Scientist: The target is a phage head-tail adaptor: MRLHEDFGFFKREKIDDGMGNFYGKWVMKFRTKAAITYRQGSETVQASRLEGKQPAFLSIRRFSSAEDITTDWCCCNMRDTEFDQKTGNFKGAVYNIRAINLEPSNRQYYRLTLEGGVAIG

The starting design is a 72-residue minibinder: GPPVTKARIDELEDKNVAIISRLNDPDDPLVQEVYGFLEARDDGELSSEELRAQFDRAAAAVDARLAELDAQ

Predicted starting complex, target first:
Amino acid sequence: MRLHEDFGFFKREKIDDGMGNFYGKWVMKFRTKAAITYRQGSETVQASRLEGKQPAFLSIRRFSSAEDITTDWCCCNMRDTEFDQKTGNFKGAVYNIRAINLEPSNRQYYRLTLEGGVAIG
Amino acid sequence: GPPVTKARIDELEDKNVAIISRLNDPDDPLVQEVYGFLEARDDGELSSEELRAQFDRAAAAVDARLAELDAQ
């Protein structure tokens, strides 16, 4: 599989401000090559687009850190979206991860079901 | 060199991702070369001797790059 895209994967971590308060901060866990397919043609997929959600599949190779991905993580195309590691803020489109499965044709790959693409931060 | 086991392949893949993450360079030639090797292996395109030779070169190059990054 040709992996042309460059995706960063992020987990929201709880940060103590030193005064007993907590805030959430996005932290990049890894960055890897990926292949993206934008979904079209199903009634469910069309309804998601009307609600401002952009459905897509993302294929990445299987490696140890990828096993840690959960649906609480997010990801973005690093060529399109800026990420500030100091603040944990994004400038550009960010995708929510809705499902993690093996690619049906090649178990060396995960298929991630993505939704979103709405700018955050 | 030693036999190319699944575990050694998995370790190579993990190191390649670590390089991608540390260099912030999606077009790094070493990273691309390692993926080329992995795809050729997945497709059964390599003889047993080619597999060992290419793995040994990829593993050595990846280890050297990580050592350079660790020294910075």
């Amino acid at each position: 599989m040709r992996l042309h895209e460059d995706f960063g994967f992020f987990k929201r971590e709880k940060i103590d401000d030193g005064m007993g308060n907590f805030y959430g901060k996005w932290v990049m866990k890894f960055r890897t090559k990926a292949a993206i397919t934008y979904r079209q043609g199903s009634e469910t997929v069309q309804a998601s687009r009307l609600e401002g959600k952009q459905p897509a599949f993302l294929s990445i190779r299987r490696f140890s850190s990828a096993e840690d991905i959960t649906t609480d993580w997010c990801c973005c195309n690093m060529r399109d979206t800026e990420f500030d590691q100091k603040t944990g803020n994004f400038k550009g489109a960010v995708y929510n991860i809705r499902a993690i499965n093996l690619e049906p044709s090649n178990r060396q790959y995960y298929r991630l079901t993505l939704e979103g693409g709405v700018a955050i931060g | 060199g030693p036999p190319v086991t699944k575990a050694r392949i998995d370790e190579l893949e993990d190191k390649n991702v670590a390089i991608i993450s540390r260099l912030n360079d999606p077009d790094d030639p070493l990273v691309q070369e390692v993926y080329g090797f992995l795809e050729a292996r997945d497709d059964g395109e390599l003889s047993s001797e080619e597999l060992r030779a290419q793995f040994d070169r990829a593993a050595a190059a990846v280890d050297a790059r990580l050592a350079e990054l660790d020294a910075q």

How does it sit on the target?

Colleague: It has no reliable placement, so no contacts can be assigned. All structures and binding effects discussed here are computed, not measured.

Scientist: What does E13N do, in the binder's first helix?

Colleague: It comes out behind in the prediction. Asparagine is shorter than glutamate and uncharged, but neither design docks clearly enough to show why that matters. The start remains the incumbent, the best design so far, on which each variant is built.

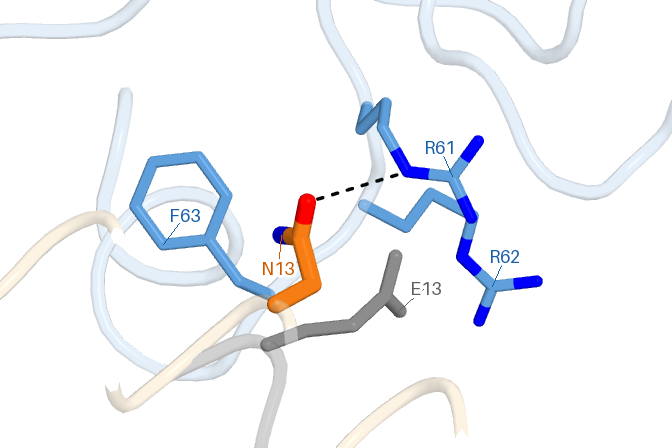
E13N, with the old side chain gray, the new one orange, and target R61, R62 and F63 blue. Here and below, any dashes link polar atoms that lie close in one sampled model; some don't hold up in repeat predictions, and the text doesn't count them.

Scientist: And reversing the charge with E13R?

Colleague: Predicted binding is weaker than for the start. The long, positive arginine also leaves the placement uncertain, so contacts offer no explanation.

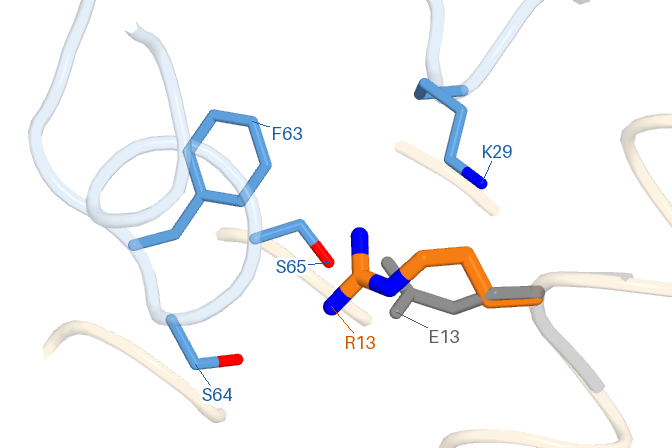
E13R in overlay, near target K29, F63, S64 and S65.

Scientist: What about D28N, in the loop after the first helix?

Colleague: It is computed to be favorable and becomes the incumbent. The binder now takes a defined position, although N28 makes no lasting target contact. Removing a negative charge may act indirectly, through the loop's shape or electrostatics.

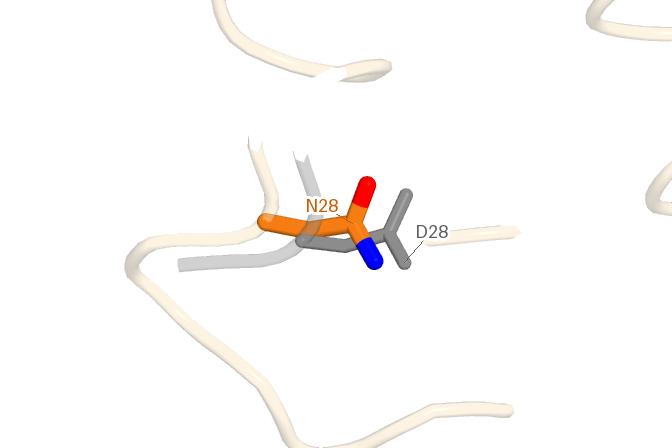
D28N, with no target residue near enough to draw.

Scientist: How do I20S in the first helix, N24D in the loop and D42Q in the second helix fare together?

Colleague: They come out far behind in the prediction. In the incumbent, I20 rests against target R31 and T32, N24 hydrogen-bonds to that same arginine, and D42 forms a salt bridge with target R61. The variant shrinks the first, charges the second and neutralizes the third. Its placement becomes uncertain, and no single change can be blamed.

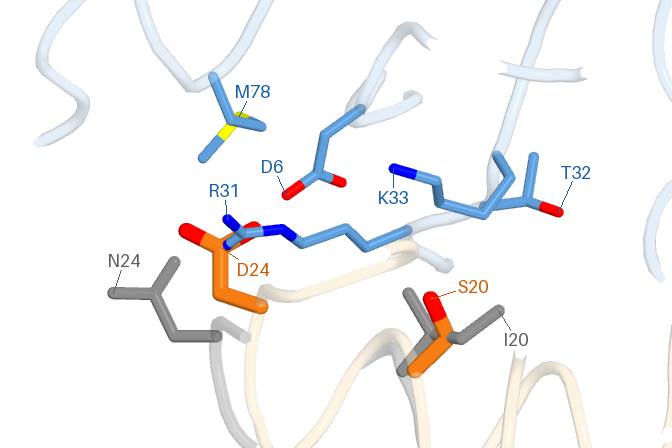
I20S and N24D in overlay, near target R31, T32 and K33.

Scientist: What does an aromatic ring do, with E13F?

Colleague: This variant is predicted to bind far more weakly. The incumbent's E13 forms a salt bridge with target R61, which phenylalanine cannot do. Losing that attraction may be why this design no longer docks clearly.

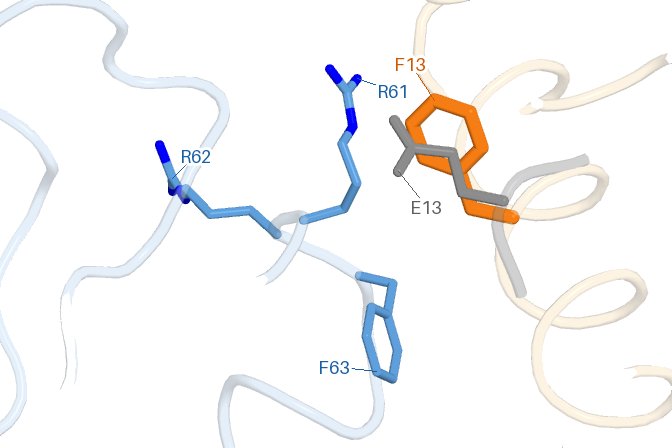
E13F in overlay, near target R61, R62 and F63.

Scientist: Suppose A7E, in the first helix, accompanies I20S and D42Q.

Colleague: That is expected to hurt greatly. A7 has no persistent target contact, but the other changes again remove the hydrophobic bulk beside target R31 and T32 and the charge facing target R61. No dependable pose remains, even with N24 intact, though the individual effects cannot be separated.

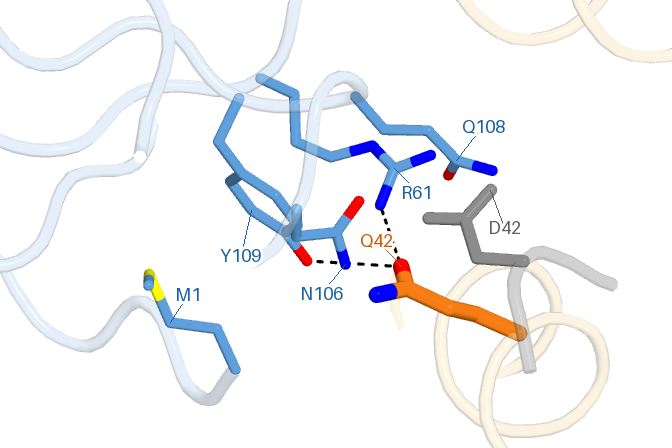
D42Q near target M1, R61, Q108 and Y109.

Scientist: And D27N, in the loop?

Colleague: Predicted binding is much weaker, and the placement is unresolved. D27 only grazes target R79 in the incumbent, which hardly explains so large an effect. Since asparagine is nearly the same size, the negative charge may be what matters.

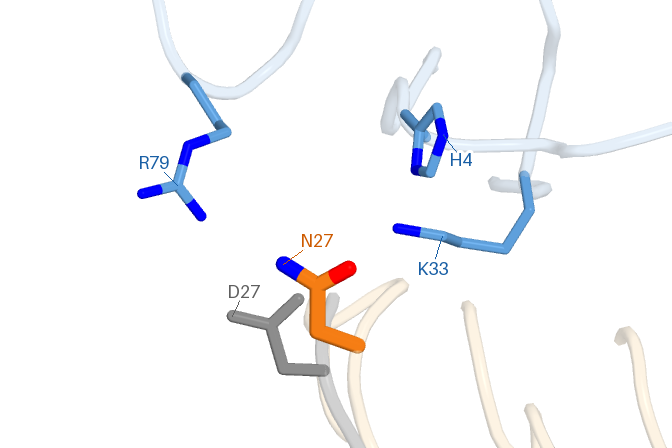
D27N in overlay, near target H4, K33 and R79.

Scientist: What happens with I20H?

Colleague: It comes out about level in the prediction, so the incumbent stays. Histidine keeps isoleucine's packing against target R31 and T32, reaches target K33 and hydrogen-bonds to target D6. Binder P26 also meets target R79. However, binder Y35 loses target L3, and binder E39 loses its packing with target M1 and its hydrogen bond to target Y109. The gains and losses plausibly cancel.

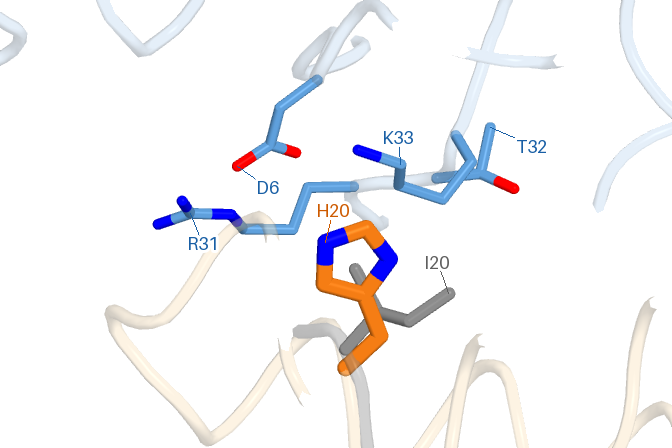
I20H near target D6, R31, T32 and K33.

Scientist: How about V17Q, in the first helix?

Colleague: It is predicted to bind more tightly, and joins D28N in the incumbent. Valine lies against target F30 and F63. Glutamine keeps the latter contact and hydrogen-bonds to target T32 and the backbone of target R31. Its longer, polar side chain seems to suit this edge of an aromatic patch. Nearby, binder S21 loses its own bond to that backbone, while binder P26 gains packing against target R31.

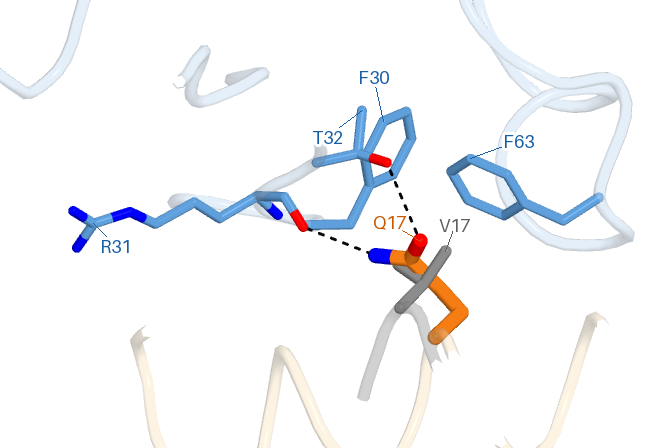
V17Q near target F30, R31, T32 and F63.

Scientist: With Q17 in place, what does E13F do?

Colleague: It is computed to be strongly unfavorable. Here E13 both lies against target R61 and pairs with its charge. With the ring as the only change, the binder has no settled position, possibly for want of that pairing.

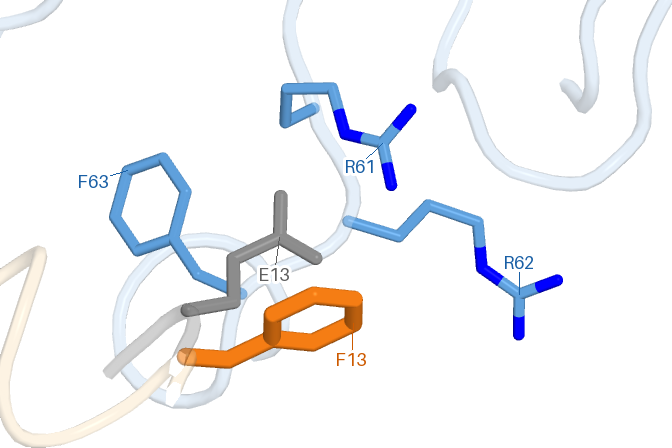
E13F in overlay, beside target R61, R62 and F63.

Scientist: And Q17I?

Colleague: That falls far behind in the prediction. Isoleucine touches target F30, T32 and F63 but cannot make glutamine's side-chain hydrogen bonds. Binder S21 and E39 regain their bonds to the target's R31 backbone and Y109, respectively, yet these and the packing apparently fail to replace the amide.

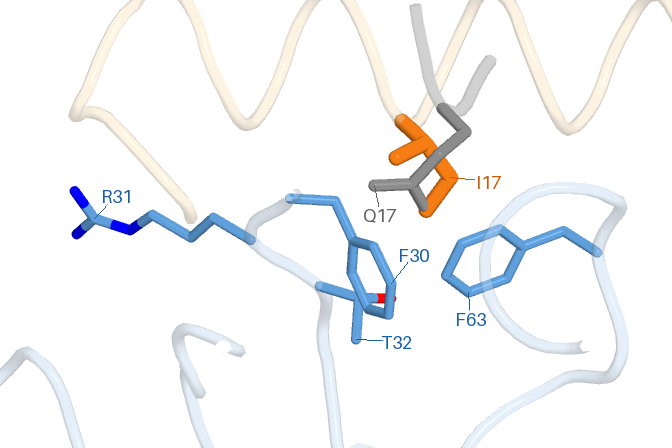
Q17I near target F30, R31, T32 and F63.

Scientist: What about Q17Y?

Colleague: Predicted binding is far weaker. Glutamine's contacts with target R31, T32 and F63 give way to an uncertain placement. Tyrosine can hydrogen-bond, but its bulky, rigid ring probably cannot present the hydroxyl where the amide sits.

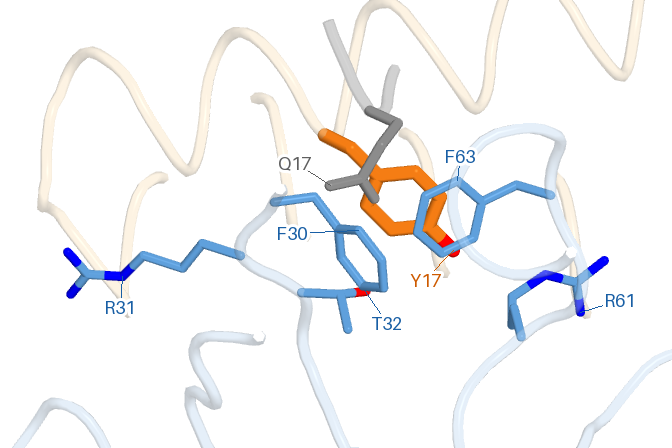
Q17Y near target F30, R31, T32, R61 and F63.

Scientist: Back in the loop, how does D27Y fare?

Colleague: It is expected to hurt substantially. In this incumbent, D27 forms salt bridges with target K33 and R79, despite lying near the negative target D6. Tyrosine packs against target D6 and R79, and hydrogen-bonds to the latter and to the target backbone at H4 and D6. Together with D27N, this suggests that charge is worth more here than neutral contacts.

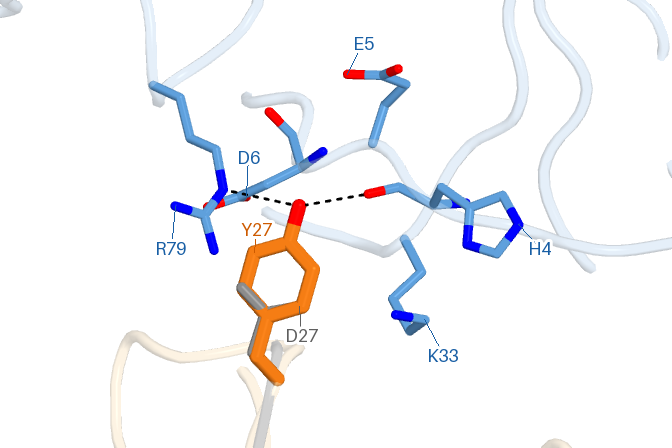
D27Y near target H4, D6, K33 and R79.

Scientist: What does the conservative change E13Q do?

Colleague: The variant is predicted to bind much more weakly, and it lacks a reliable pose. Glutamine keeps glutamate's shape but cannot form the salt bridge with target R61, pointing to a role for charge in this incumbent.

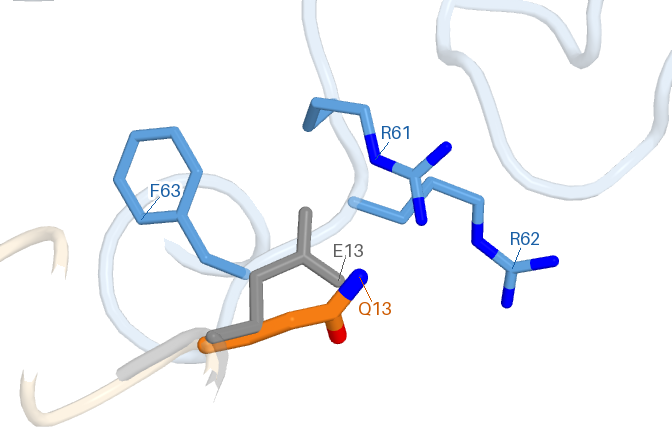
E13Q in overlay, near target R61, R62 and F63.

Scientist: And I20F combined with Q32M and D42K, both in the second helix?

Colleague: The set is computed to be highly unfavorable, with no clear docking. Beforehand, I20 only brushes target R31 and T32, and Q32 just reaches target K33. D42 pairs with target R61 and touches target Q108, so lysine there could repel the arginine, though its effect is not isolated.

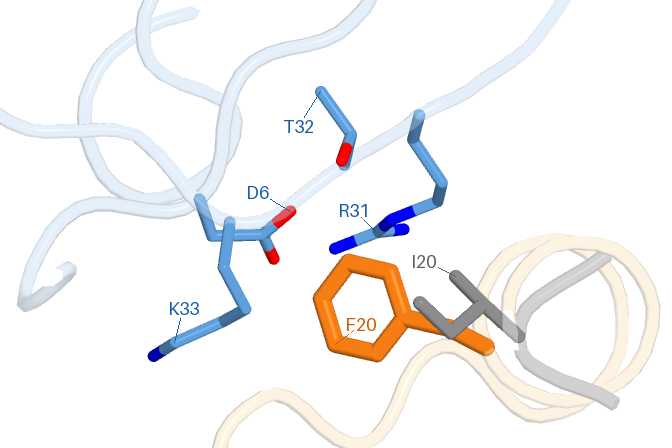
I20F near target D6, R31, T32 and K33.

Scientist: How does E13M compare?

Colleague: It ends up far behind in the prediction. Methionine is flexible and could in principle lie along target R61 as glutamate does, but the placement becomes doubtful. The missing charge is again a plausible cause.

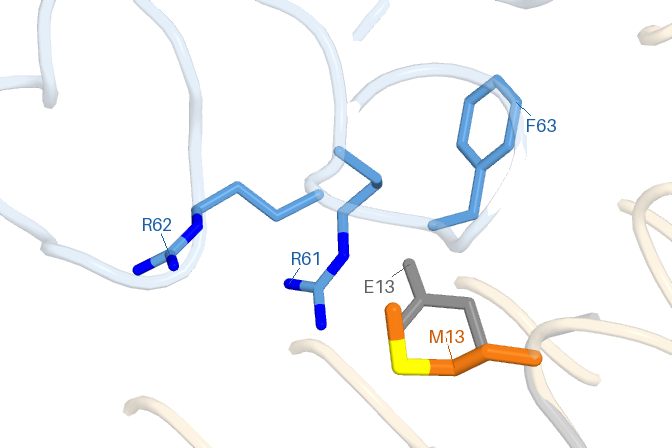
E13M in overlay, near target R61, R62 and F63.

Scientist: What about R41L, in the second helix?

Colleague: Predicted binding is stronger, so L41 is carried forward with Q17 and N28. Neither arginine nor leucine steadily touches the target. Binder P26 gains contact with target T32, while binder Y35, E39 and D42 lose contacts with target R61, M1 and Q108, respectively. Those shifts do not explain the gain; less positive charge near a target site rich in arginine is one possibility.

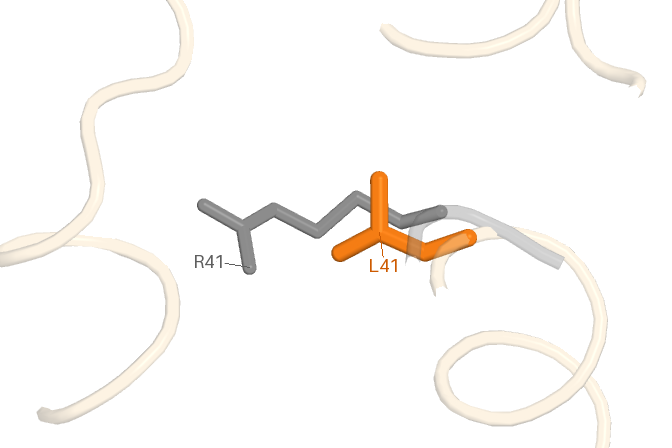
R41L, with no target residue near enough to draw.

Scientist: And E11R, E13F and D14K together, along the first helix?

Colleague: They come out ahead in the prediction and are all kept. R11, like the glutamate it replaces, has no lasting target contact. F13 gives up the salt bridge and lies against target R61 and F63. Where D14 engages target S64 through packing and hydrogen bonds, K14 still bonds to that serine and lies against target F63. Binder D10 now bonds to the serine and its backbone, while binder Q17 loses its bond to the target's R31 backbone.

E13F alone is computed to be very unfavorable in earlier backgrounds, so the ring apparently depends on its surroundings. Shared packing with K14 may accommodate it, but R11 and the previously added L41 could also matter.

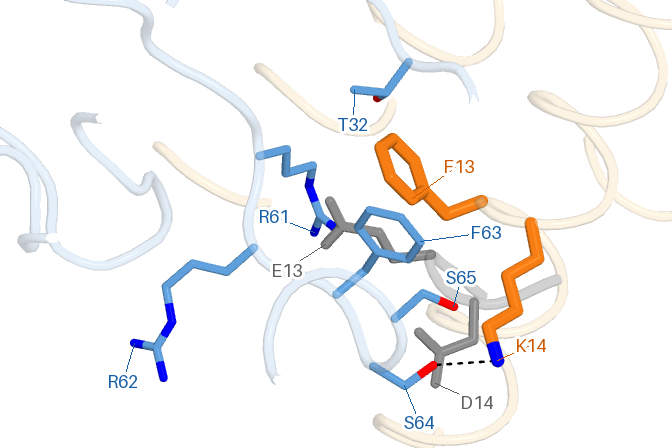
E13F and D14K near target T32, R61, F63 and S64.

Scientist: Which design is best overall?

Colleague: That last variant, carrying E11R, E13F, D14K, V17Q, D28N and R41L. It is predicted to bind far more tightly than the start, with a confidently modelled interface.

Its sequence is: GPPVTKARIDRLFKKNQAIISRLNDPDNPLVQEVYGFLEALDDGELSSEELRAQFDRAAAAVDARLAELDAQ

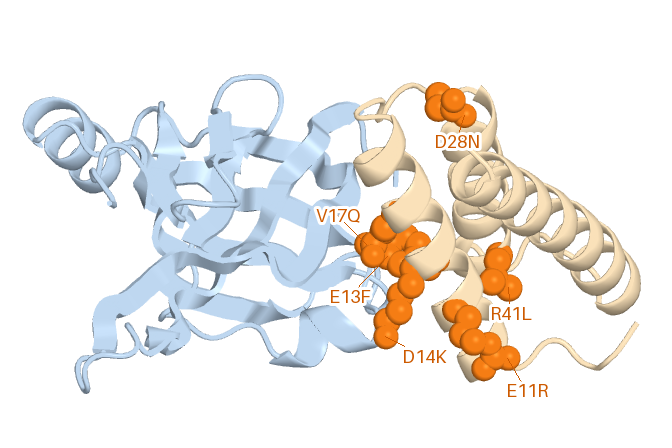
The final complex, with the target pale blue, the binder pale orange and side chains that differ from the start as orange spheres.

Scientist: So what does this target want from a binder?

Colleague: The predictions favor acidic side chains facing its basic ones: binder D27 against target K33 and R79, and binder D42 against target R61, though D42 is only ever changed alongside other residues.

Around target F63, they favor packing combined with hydrogen bonds. Binder Q17 touches the ring and bonds to target T32, binder F13 and K14 pack alongside, and binder D10 and K14 bond to target S64. Binder position 20 accepts isoleucine or histidine against target R31. Binder N24 and P26 add hydrogen bonds to target R31 and K33. From the second helix, Y35 meets target L3, T32 and K33, L38 meets target R61, and E39 meets target M1, although no variant tests those helix positions.

The predictions argue against neutralizing D27, replacing Q17 with isoleucine or tyrosine, and removing E13's charge as a lone change. They favor keeping F13 together with R11 and K14, and retaining N28 and L41, even though neither steadily touches the target.